Mutating a nanobody against a plasmid stabilization protein

The target is a plasmid stabilization protein from Bacteroidota, or possibly one domain of it. Its binding site combines helical surface with neighboring strands, mixing hydrophobic and charged side chains.

Target sequence: MNFETSRQFDKMIFKIKDQSVKIRLKKIILRIAEAKNLNEIPNLTPIVGHPNYYRIKFGDYRVGISLEEDTIWFLYFGKRDESTYKKFP

Starting nanobody: QVQLQESGGGLVQAGGSLRLSCTYSGQVKRFYDMGWFRQAPGKERETVATILWSGGSTQYADAVKGRFTISRDNAKDTVYLEMNSLKPEDTAVYYCASKFILSVSPEFDNWGQGTQVTVSS

Predicted complex (target, then binder):
Amino acid sequence: MNFETSRQFDKMIFKIKDQSVKIRLKKIILRIAEAKNLNEIPNLTPIVGHPNYYRIKFGDYRVGISLEEDTIWFLYFGKRDESTYKKFP
Amino acid sequence: QVQLQESGGGLVQAGGSLRLSCTYSGQVKRFYDMGWFRQAPGKERETVATILWSGGSTQYADAVKGRFTISRDNAKDTVYLEMNSLKPEDTAVYYCASKFILSVSPEFDNWGQGTQVTVSS
Repeated sequence: MNFETSRQFDKMIFKIKDQSVKIRLKKIILRIAEAKNLNEIPNLTPIVGHPNYYRIKFGDYRVGISLEEDTIWFLYFGKRDESTYKKFP
Repeated sequence: QVQLQESGGGLVQAGGSLRLSCTYSGQVKRFYDMGWFRQAPGKERETVATILWSGGSTQYADAVKGRFTISRDNAKDTVYLEMNSLKPEDTAVYYCASKFILSVSPEFDNWGQGTQVTVSS
């Protein structure tokens, strides 16, 4: 399983200053990497109308990903209300 | 953590050039800042160059600016150190190192085994 990040995701995580958010996001990334399939990931839900796109919730934050062949793309990170201002999907 | 393996060290004459390579492997390897460090005998280990996980921002020690270039090729899972105009004082063991981008510590905490660079006069 390969992992990639979008430019948008890169910018979003570069701005993280809260250490507790960094720790929690690290755990989610590692859990995704260890999973044999996406069904093993808690709080992961598909996005209606967008095949192969998923959202993972933790606290006030959301991680957006897509699965493309053998590659998981990390596309979005932000608070639940910020998604209305970002292009995800 | 990612696994790091350095290569490309050796003996070179002053004024010469070398390219060091560090392959990185493991899960989530995409999420690590990378760096090159060096330690000469009897001296403390020092930063040579660092490069962000996105590949866009680099930093260099003053002693190597203009002579060394760090780069990374995520398609090949490799970070490079191009070393030009080598001097005898560049003689050291060179280490590749990584730091997870979401680490709470600012310090690089994961190290390769090192590769020897020897610059003869």

Residues are numbered sequentially along each chain, not by an antibody scheme. All structures and binding outcomes here come from computation, not measurement. Each trial mutates the parent, meaning the best design so far.

Trial 1 changes leucine 102 to glycine in the binder's CDR3 loop, where the leucine lies against the target's helical Lys22, Leu25 and Lys26. Incorporating this mutation is predicted to reduce affinity sharply, and the model cannot place the variant reliably. Glycine probably leaves a hydrophobic surface uncovered and makes the loop more flexible. The starting design remains the parent.

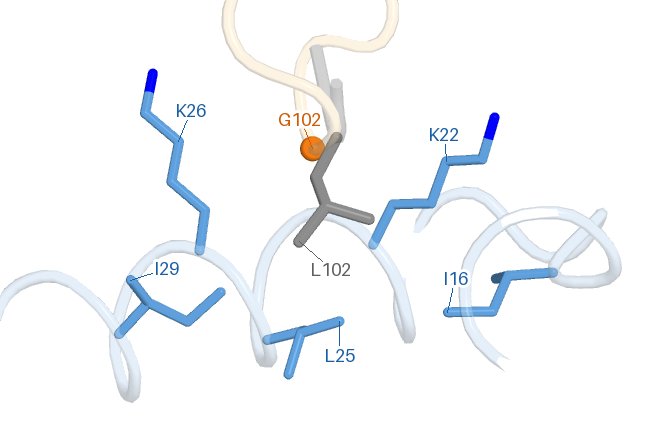
Leucine 102 to glycine near the target's Lys22, Leu25 and Lys26, with the old side chain gray, the new residue orange and target residues blue. The close-ups each come from a single predicted structure, whose polar contacts are dashed; the text follows the consensus of the predictions, so the two can differ.

Trial 2 changes serine 103 to asparagine and valine 104 to alanine, both in CDR3. The serine has no consistent partner, while the valine touches the target's Gln19 and Ile23. Versus the parent, the pair is predicted to bind better. Asn103 hydrogen bonds to the target's Lys26, and Ala104 only grazes Gln19. An amide that reaches the lysine may outweigh the lost packing, though neither mutation is tested alone. Both are carried forward in the new parent.

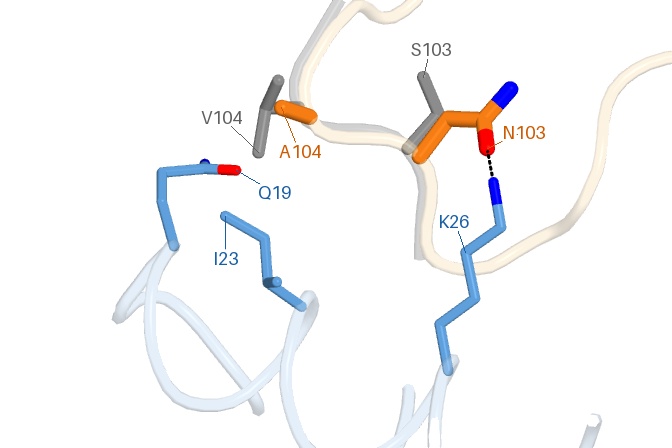
Serine 103 to asparagine and valine 104 to alanine, with the target's Gln19, Ile23 and Lys26.

Trial 3 changes tryptophan 53 to lysine in CDR2. The tryptophan hydrogen bonds to the target's Asp10 and rests against that residue, Ile13 and Phe14. Against the target, the variant performs better than the parent in the prediction. Lys53 forms a salt bridge with Asp10 and a hydrogen bond to the target's Thr5, so complementary charge seems to suit this spot better than aromatic bulk. In CDR1, Gln27 gains contacts with the target's Met1 backbone and Ala33, and Phe31 with its Phe3. Lys53 joins Asn103 and Ala104 in the new parent.

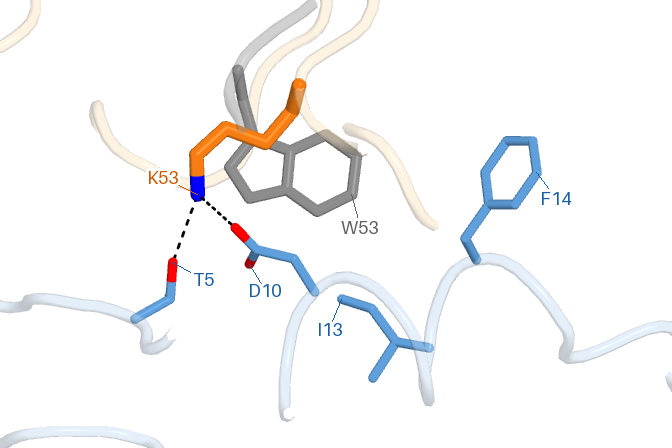
Tryptophan 53 to lysine, with the target's Thr5, Asp10, Ile13 and Phe14.

Trial 4 changes leucine 52 to tyrosine in CDR2 and phenylalanine 100 to glutamate in CDR3. The leucine touches the target's Phe14, and the phenylalanine its Lys26. The binder with both mutations is expected to underperform the parent badly, and no dependable complex emerges. Glutamate might seem a natural partner for lysine, but the ring it replaces probably exploits the lysine's hydrocarbon stem. Tyrosine could also crowd its surroundings. Neither is kept.

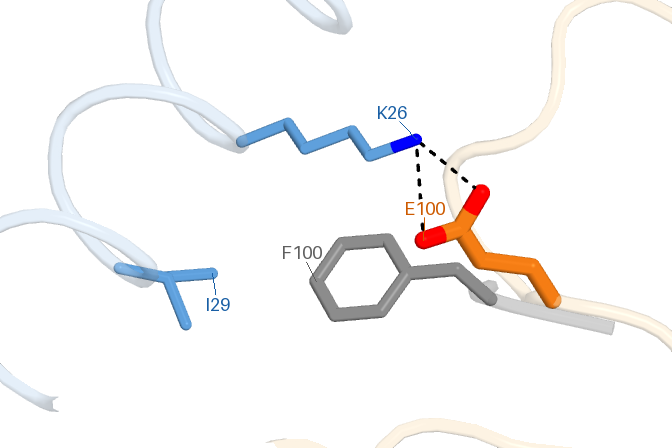
Phenylalanine 100 to glutamate, with the target's Lys26 and Ile29.

Trial 5 changes glutamine 27 to isoleucine and lysine 53 to asparagine. The glutamine touches the target's Met1 and Ala33 and hydrogen bonds to the Met1 backbone, while the lysine engages Thr5 and Asp10. The modeled complex suggests that the pair greatly loosens binding. Ile27 retains only Ala33, Asn53 finds no lasting partner, and the binder loses contacts with the target's Phe3 and Phe14. Removing polar links from both loops plausibly explains the drop, and the parent stays.

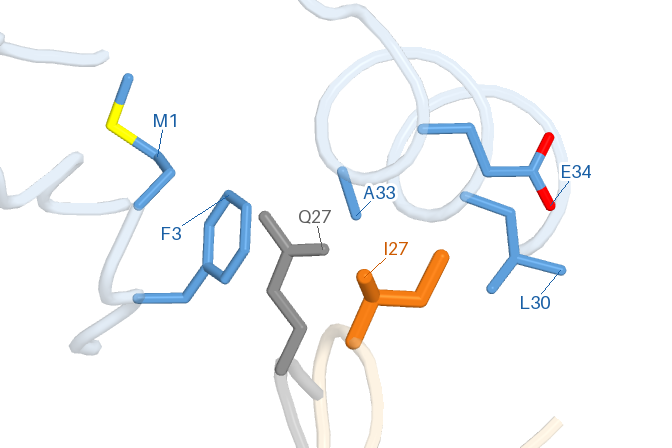
Glutamine 27 to isoleucine, with the target's Met1, Phe3, Leu30 and Ala33.

Trial 6 changes glutamine 27 to arginine and valine 28 to isoleucine in CDR1. The glutamine sits by the target's Met1 and Ala33, and the valine by its Phe3. Incorporating both is predicted to leave affinity about the same. Arg27 takes over the Phe3 contact and hydrogen bonds to the Ala33 backbone, while Ile28 brushes the target's Leu30 and Ala33. This edge apparently accepts a trade of contacts. The parent is unchanged.

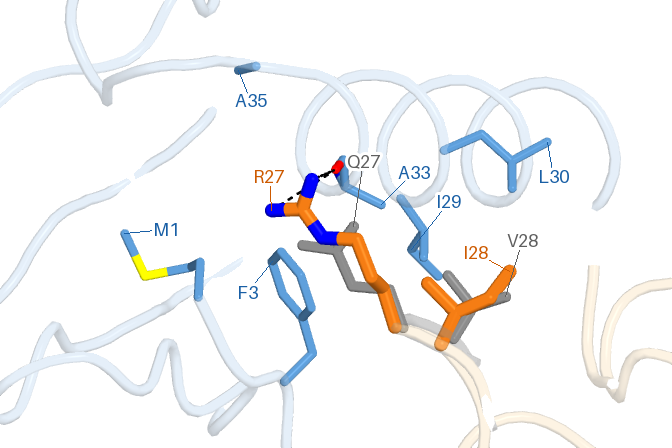
Glutamine 27 to arginine and valine 28 to isoleucine, with the target's Met1, Phe3, Leu30 and Ala33.

Trial 7 changes arginine 30 to threonine in CDR1 and leucine 102 to isoleucine. The arginine forms a salt bridge with the target's Glu4, and the leucine covers its Lys22, Leu25 and Lys26. Versus the parent, the pair is predicted to bind worse. Thr30 only skims the target's Phe3 and Glu4. Ile102 keeps Lys22 and Leu25 but exchanges Lys26 for Ile13, and the binder's Gln27 and Leu52 lose contacts. The missing salt bridge or isoleucine's different branching could be responsible. Both mutations are dropped.

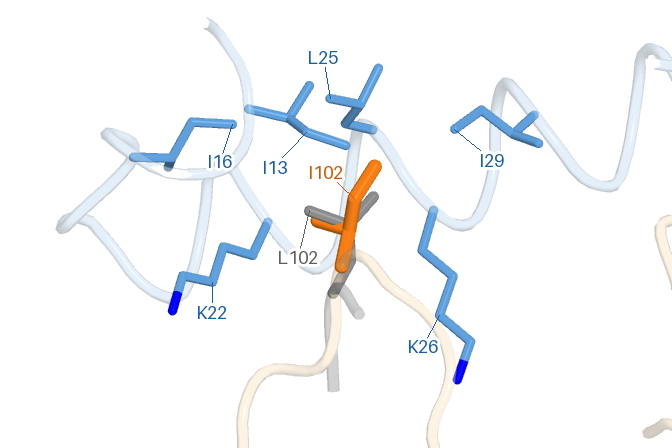
Leucine 102 to isoleucine, with the target's Ile13, Lys22, Leu25 and Lys26.

Trial 8 changes phenylalanine 31 to leucine and phenylalanine 100 to tyrosine. The binder's Phe31 nestles among the target's Phe3, Thr5, Phe9, Ile29 and Phe74, where strands meet helices, and its Phe100 lies along the target's Lys26. Against the target, this variant is computed to perform far worse than the parent, with no trustworthy binding geometry. Leucine may underfill the aromatic pocket, but its effect cannot be separated from the tyrosine's. The parent stands.

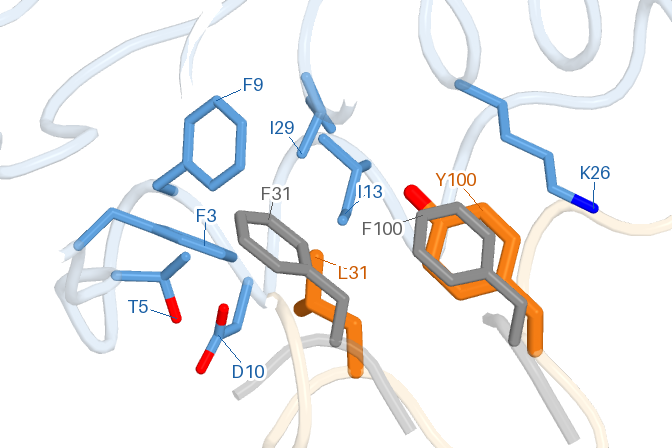
Phenylalanine 31 to leucine and phenylalanine 100 to tyrosine, with the target's Phe3, Phe9, Lys26 and Ile29.

Trial 9 changes only phenylalanine 100 to tyrosine, adding a hydroxyl to the ring beside the target's Lys26. The binder with this mutation is predicted to fall far short of the parent. Tyr100 still touches Lys26, and although the binder's Leu52 leaves the target's Phe14, the contacts do not explain so large a drop. This mutation could by itself account for trial 8, and it is discarded.

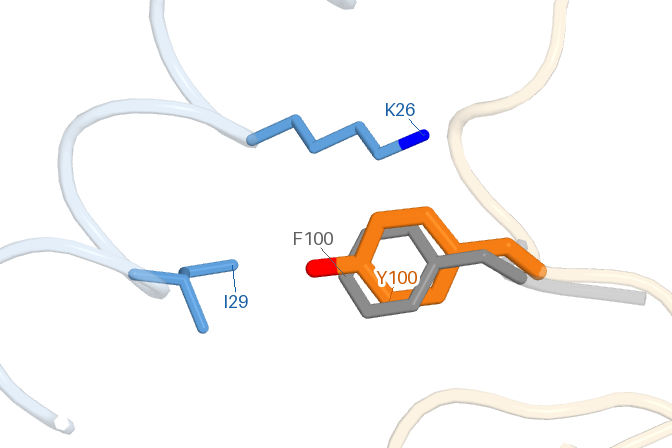
Phenylalanine 100 to tyrosine, with the target's Lys26 and Ile29.

Trial 10 changes phenylalanine 100 to arginine, again replacing the ring that meets the target's Lys26. Modeling suggests that this greatly loosens binding, and the variant's placement is uncertain. Repulsion from the lysine may contribute, but tyrosine and the glutamate-containing pair also fare poorly, so a preference for a wholly nonpolar ring fits better. Phe100 stays.

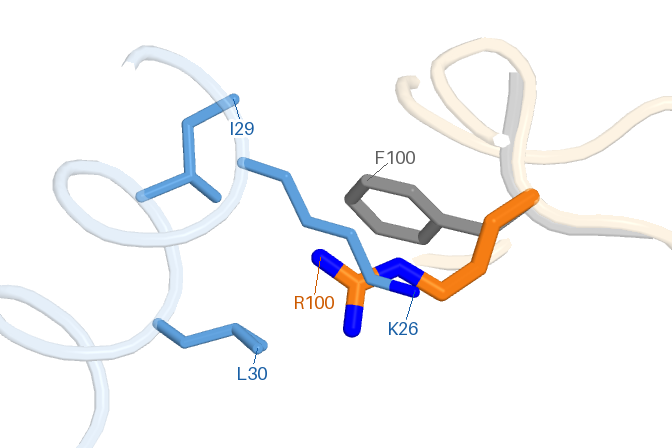
Phenylalanine 100 to arginine, with the variant laid onto the earlier design's pose beside the target's Lys26, Ile29 and Leu30.

Trial 11 changes leucine 52 to valine, shortening the CDR2 side chain that touches the target's Phe14. Incorporating valine is expected to make little difference to affinity. Val52 makes no persistent contact with the target, which implies that the leucine's contact with Phe14 contributes little. With no gain, the parent keeps Leu52.

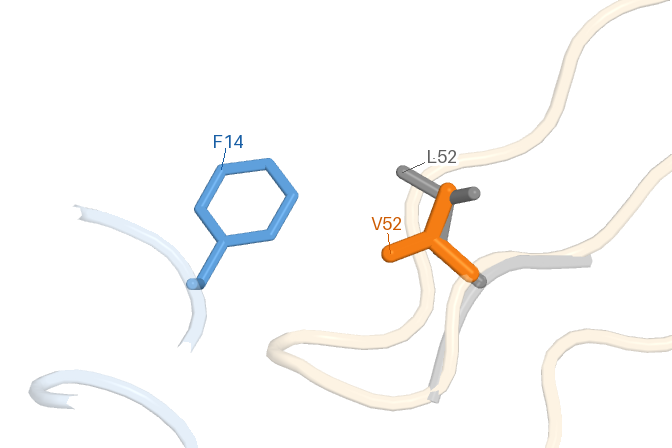
Leucine 52 to valine, with the target's Phe14.

Trial 12 changes isoleucine 101 to threonine, where CDR3 rests on the target's Ile13. Versus the parent, the variant is predicted to bind about equally well. Thr101 meets Ile13 only lightly, but the binder's Leu102 now touches that residue, and its Lys53 and Ala104 settle against the target's Thr5 and Gln19, respectively. These adjustments may compensate for the smaller, more polar side chain. The mutation is not carried forward.

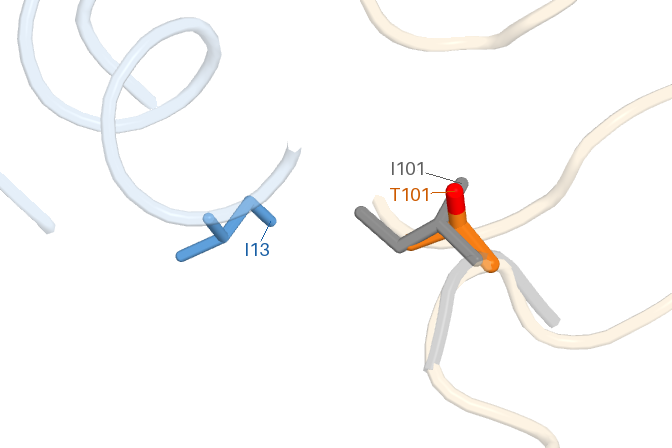
Isoleucine 101 to threonine, with the target's Ile13.

Trial 13 changes phenylalanine 31 to tryptophan and lysine 53 to serine. The phenylalanine fills the target's aromatic pocket, and the lysine pairs with its Thr5 and Asp10. Against the target, the variant's predicted performance is far below the parent's. Trp31 gains Phe14 and a hydrogen bond to Asp10 but loses Phe3 and Phe74, while Ser53 just brushes Phe14. The binder's Arg30 picks up Thr5 and Asp10, evidently without making up the loss. A poorly seated ring and the missing lysine may both matter, and neither mutation is kept.

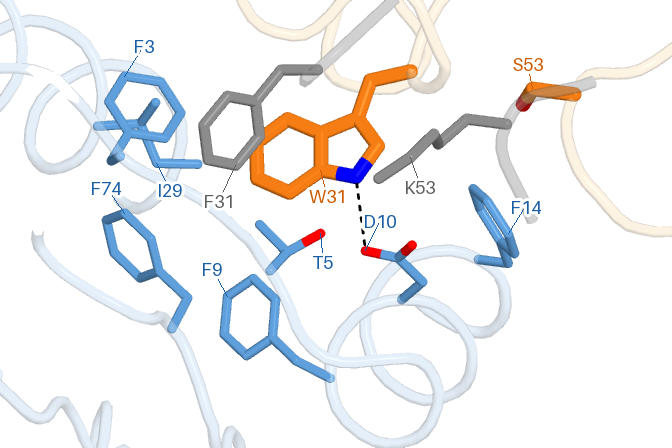
Phenylalanine 31 to tryptophan and lysine 53 to serine, with the target's Phe3, Thr5, Asp10, Phe14 and Phe74.

Trial 14 changes phenylalanine 31 to tyrosine, in the pocket lined by the target's Phe3, Thr5, Phe9, Ile29 and Phe74. The binder with tyrosine is predicted to trail the parent by a wide margin. Tyr31 hydrogen bonds to the target's Thr5 and Asp10 and touches Ile13, but leaves Phe3, Ile29 and Phe74. The binder's Lys53 also loses its bond to Thr5. The hydroxyl seems to draw the ring toward polar partners at the expense of hydrophobic burial. Phe31 stays.

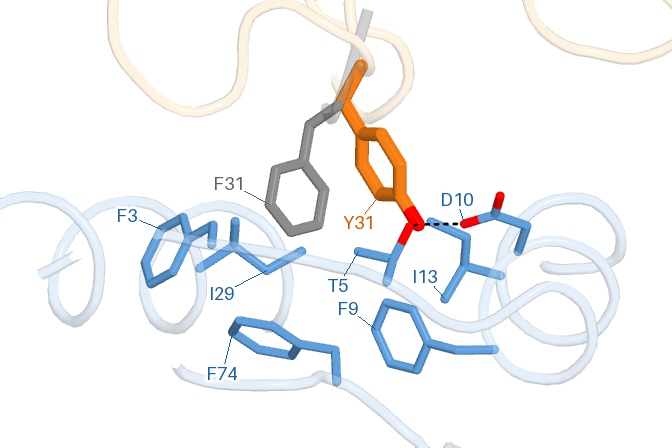
Phenylalanine 31 to tyrosine, with the target's Phe3, Thr5, Asp10, Ile29 and Phe74.

Trial 15 changes leucine 102 to arginine, opposite the target's Lys22, Leu25 and Lys26. The modeling points to much looser binding and yields no convincing complex. Arginine probably suffers both from losing leucine's hydrophobic fit and from bringing positive charge near the lysines. The parent is retained.

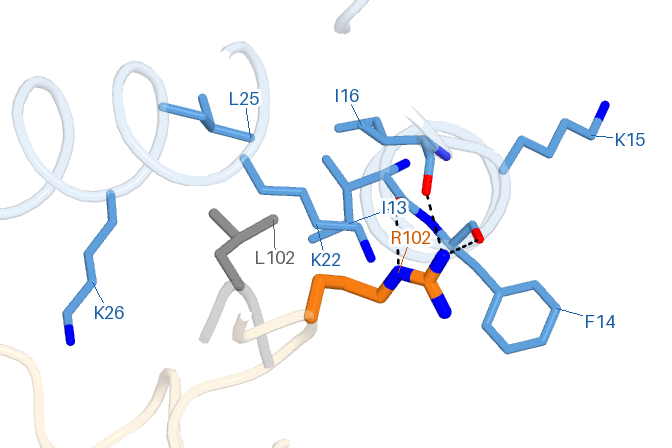
Leucine 102 to arginine, with the target's Lys22, Leu25 and Lys26.

Trial 16 changes phenylalanine 31 to threonine and alanine 104 to leucine. The phenylalanine occupies the target's aromatic pocket, whereas the alanine hardly reaches its Gln19. Incorporating the pair is predicted to reduce affinity steeply, and the binder cannot be positioned with confidence. Small, polar threonine would likely leave the pocket underfilled, though a cost from Leu104 cannot be excluded. Both are set aside.

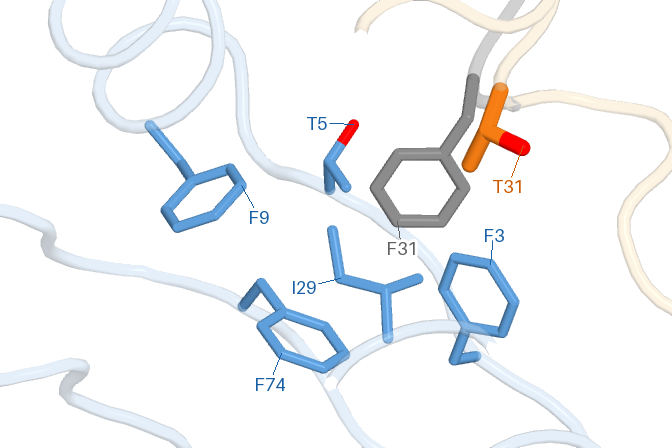
Phenylalanine 31 to threonine, with the target's Phe3, Thr5, Phe9, Ile29 and Phe74.

Trial 17 changes leucine 102 to isoleucine and asparagine 103 to glycine. The leucine lies across the target's Lys22, Leu25 and Lys26, and the asparagine hydrogen bonds to Lys26. Versus the parent, the pair binds worse in the model. Ile102 trades Leu25 for the target's Ile13, and Gly103 gives up the hydrogen bond, only grazing Gln19 and Lys22. As in trial 7, isoleucine may sit differently on the helix, but it again shares the result with another mutation. The parent stays.

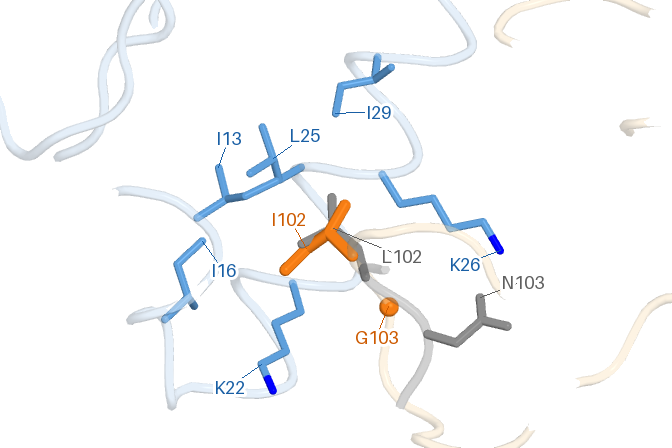
Leucine 102 to isoleucine and asparagine 103 to glycine, with the target's Ile13, Lys22, Leu25 and Lys26.

Trial 18 changes arginine 30 to threonine and, in CDR2, serine 54 to threonine. The arginine pairs with the target's Glu4, and the serine touches its Asp10 and Phe14. Against the target, the variant is predicted to perform on par with the parent. Thr30 rests on the target's Phe3, and Thr54 preserves the serine's contacts. Unless Thr54 is compensating, the Glu4 salt bridge is dispensable, which would point toward Ile102 as the liability in trial 7. Neither mutation is adopted.

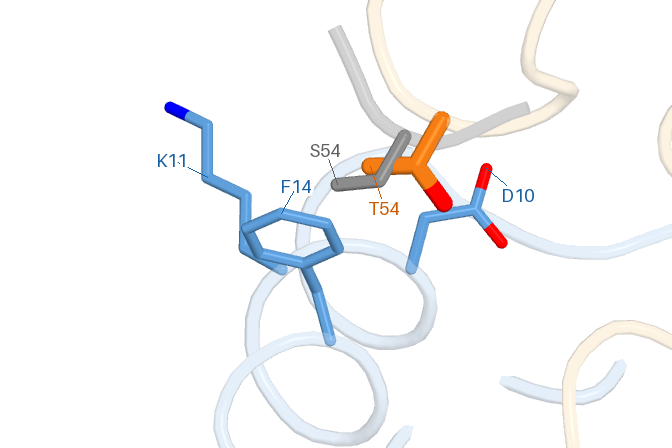
Serine 54 to threonine, with the target's Asp10, Lys11 and Phe14.

Trial 19 changes isoleucine 101 to threonine and leucine 102 to aspartate. The isoleucine touches the target's Ile13, and the leucine its Lys22, Leu25 and Lys26. The binder with both is expected to underperform the parent severely. Thr101 skims Ile13, Asp102 retains only Lys22, and the binder's Asn103 loses its hydrogen bond to Lys26. Since Thr101 alone is tolerated, aspartate is the likely cause: even beside lysines, negative charge seems no substitute for hydrophobic packing. The parent is unchanged.

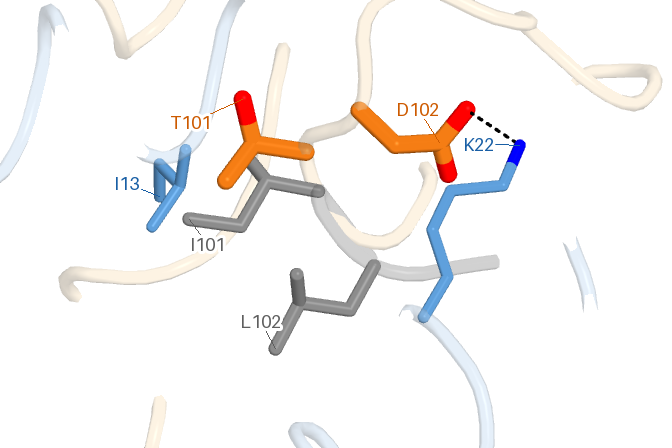
Isoleucine 101 to threonine and leucine 102 to aspartate, with the old binder laid onto the new pose beside the target's Ile13 and Lys22.

The best design overall is the parent from trial 3, which carries tryptophan 53 to lysine, serine 103 to asparagine and valine 104 to alanine. It is predicted to bind far better than the starting nanobody, with a confidently modeled interface.

Final sequence: QVQLQESGGGLVQAGGSLRLSCTYSGQVKRFYDMGWFRQAPGKERETVATILKSGGSTQYADAVKGRFTISRDNAKDTVYLEMNSLKPEDTAVYYCASKFILNASPEFDNWGQGTQVTVSS

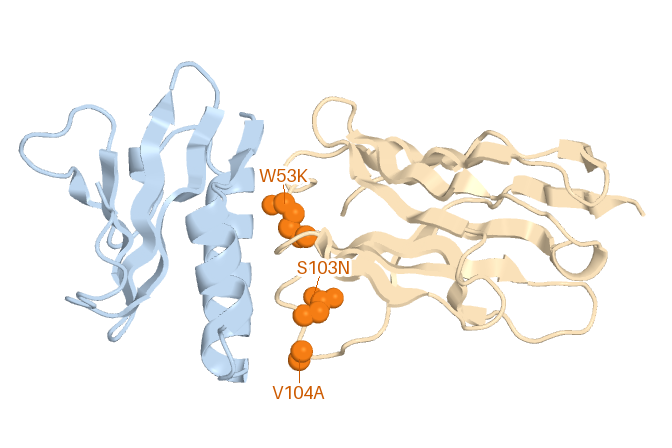
The whole final complex, with the target pale blue, the binder pale orange and side chains that differ from the start shown as orange spheres.

The predictions favor a binder built around hydrophobic anchors: Phe31 in the target's pocket of Phe3, Thr5, Phe9, Ile29 and Phe74, Phe100 along its Lys26, and Leu102 across its Lys22, Leu25 and Lys26. Around these, they favor a long, positive side chain at binder position 53 to meet the target's Asp10 and Thr5, and asparagine at 103, adopted together with alanine at 104, to hydrogen bond to its Lys26. Binder positions 52 and 101 tolerate smaller side chains, and 27, 28, 30 and 54 accept some paired substitutions, though without gain.

The predictions argue against adding a hydroxyl to either phenylalanine anchor, removing the side chain at 102, or placing a charge at 100 or 102. This target appears to want nonpolar side chains against the stems of its helical lysines, with positive charge directed at its Asp10.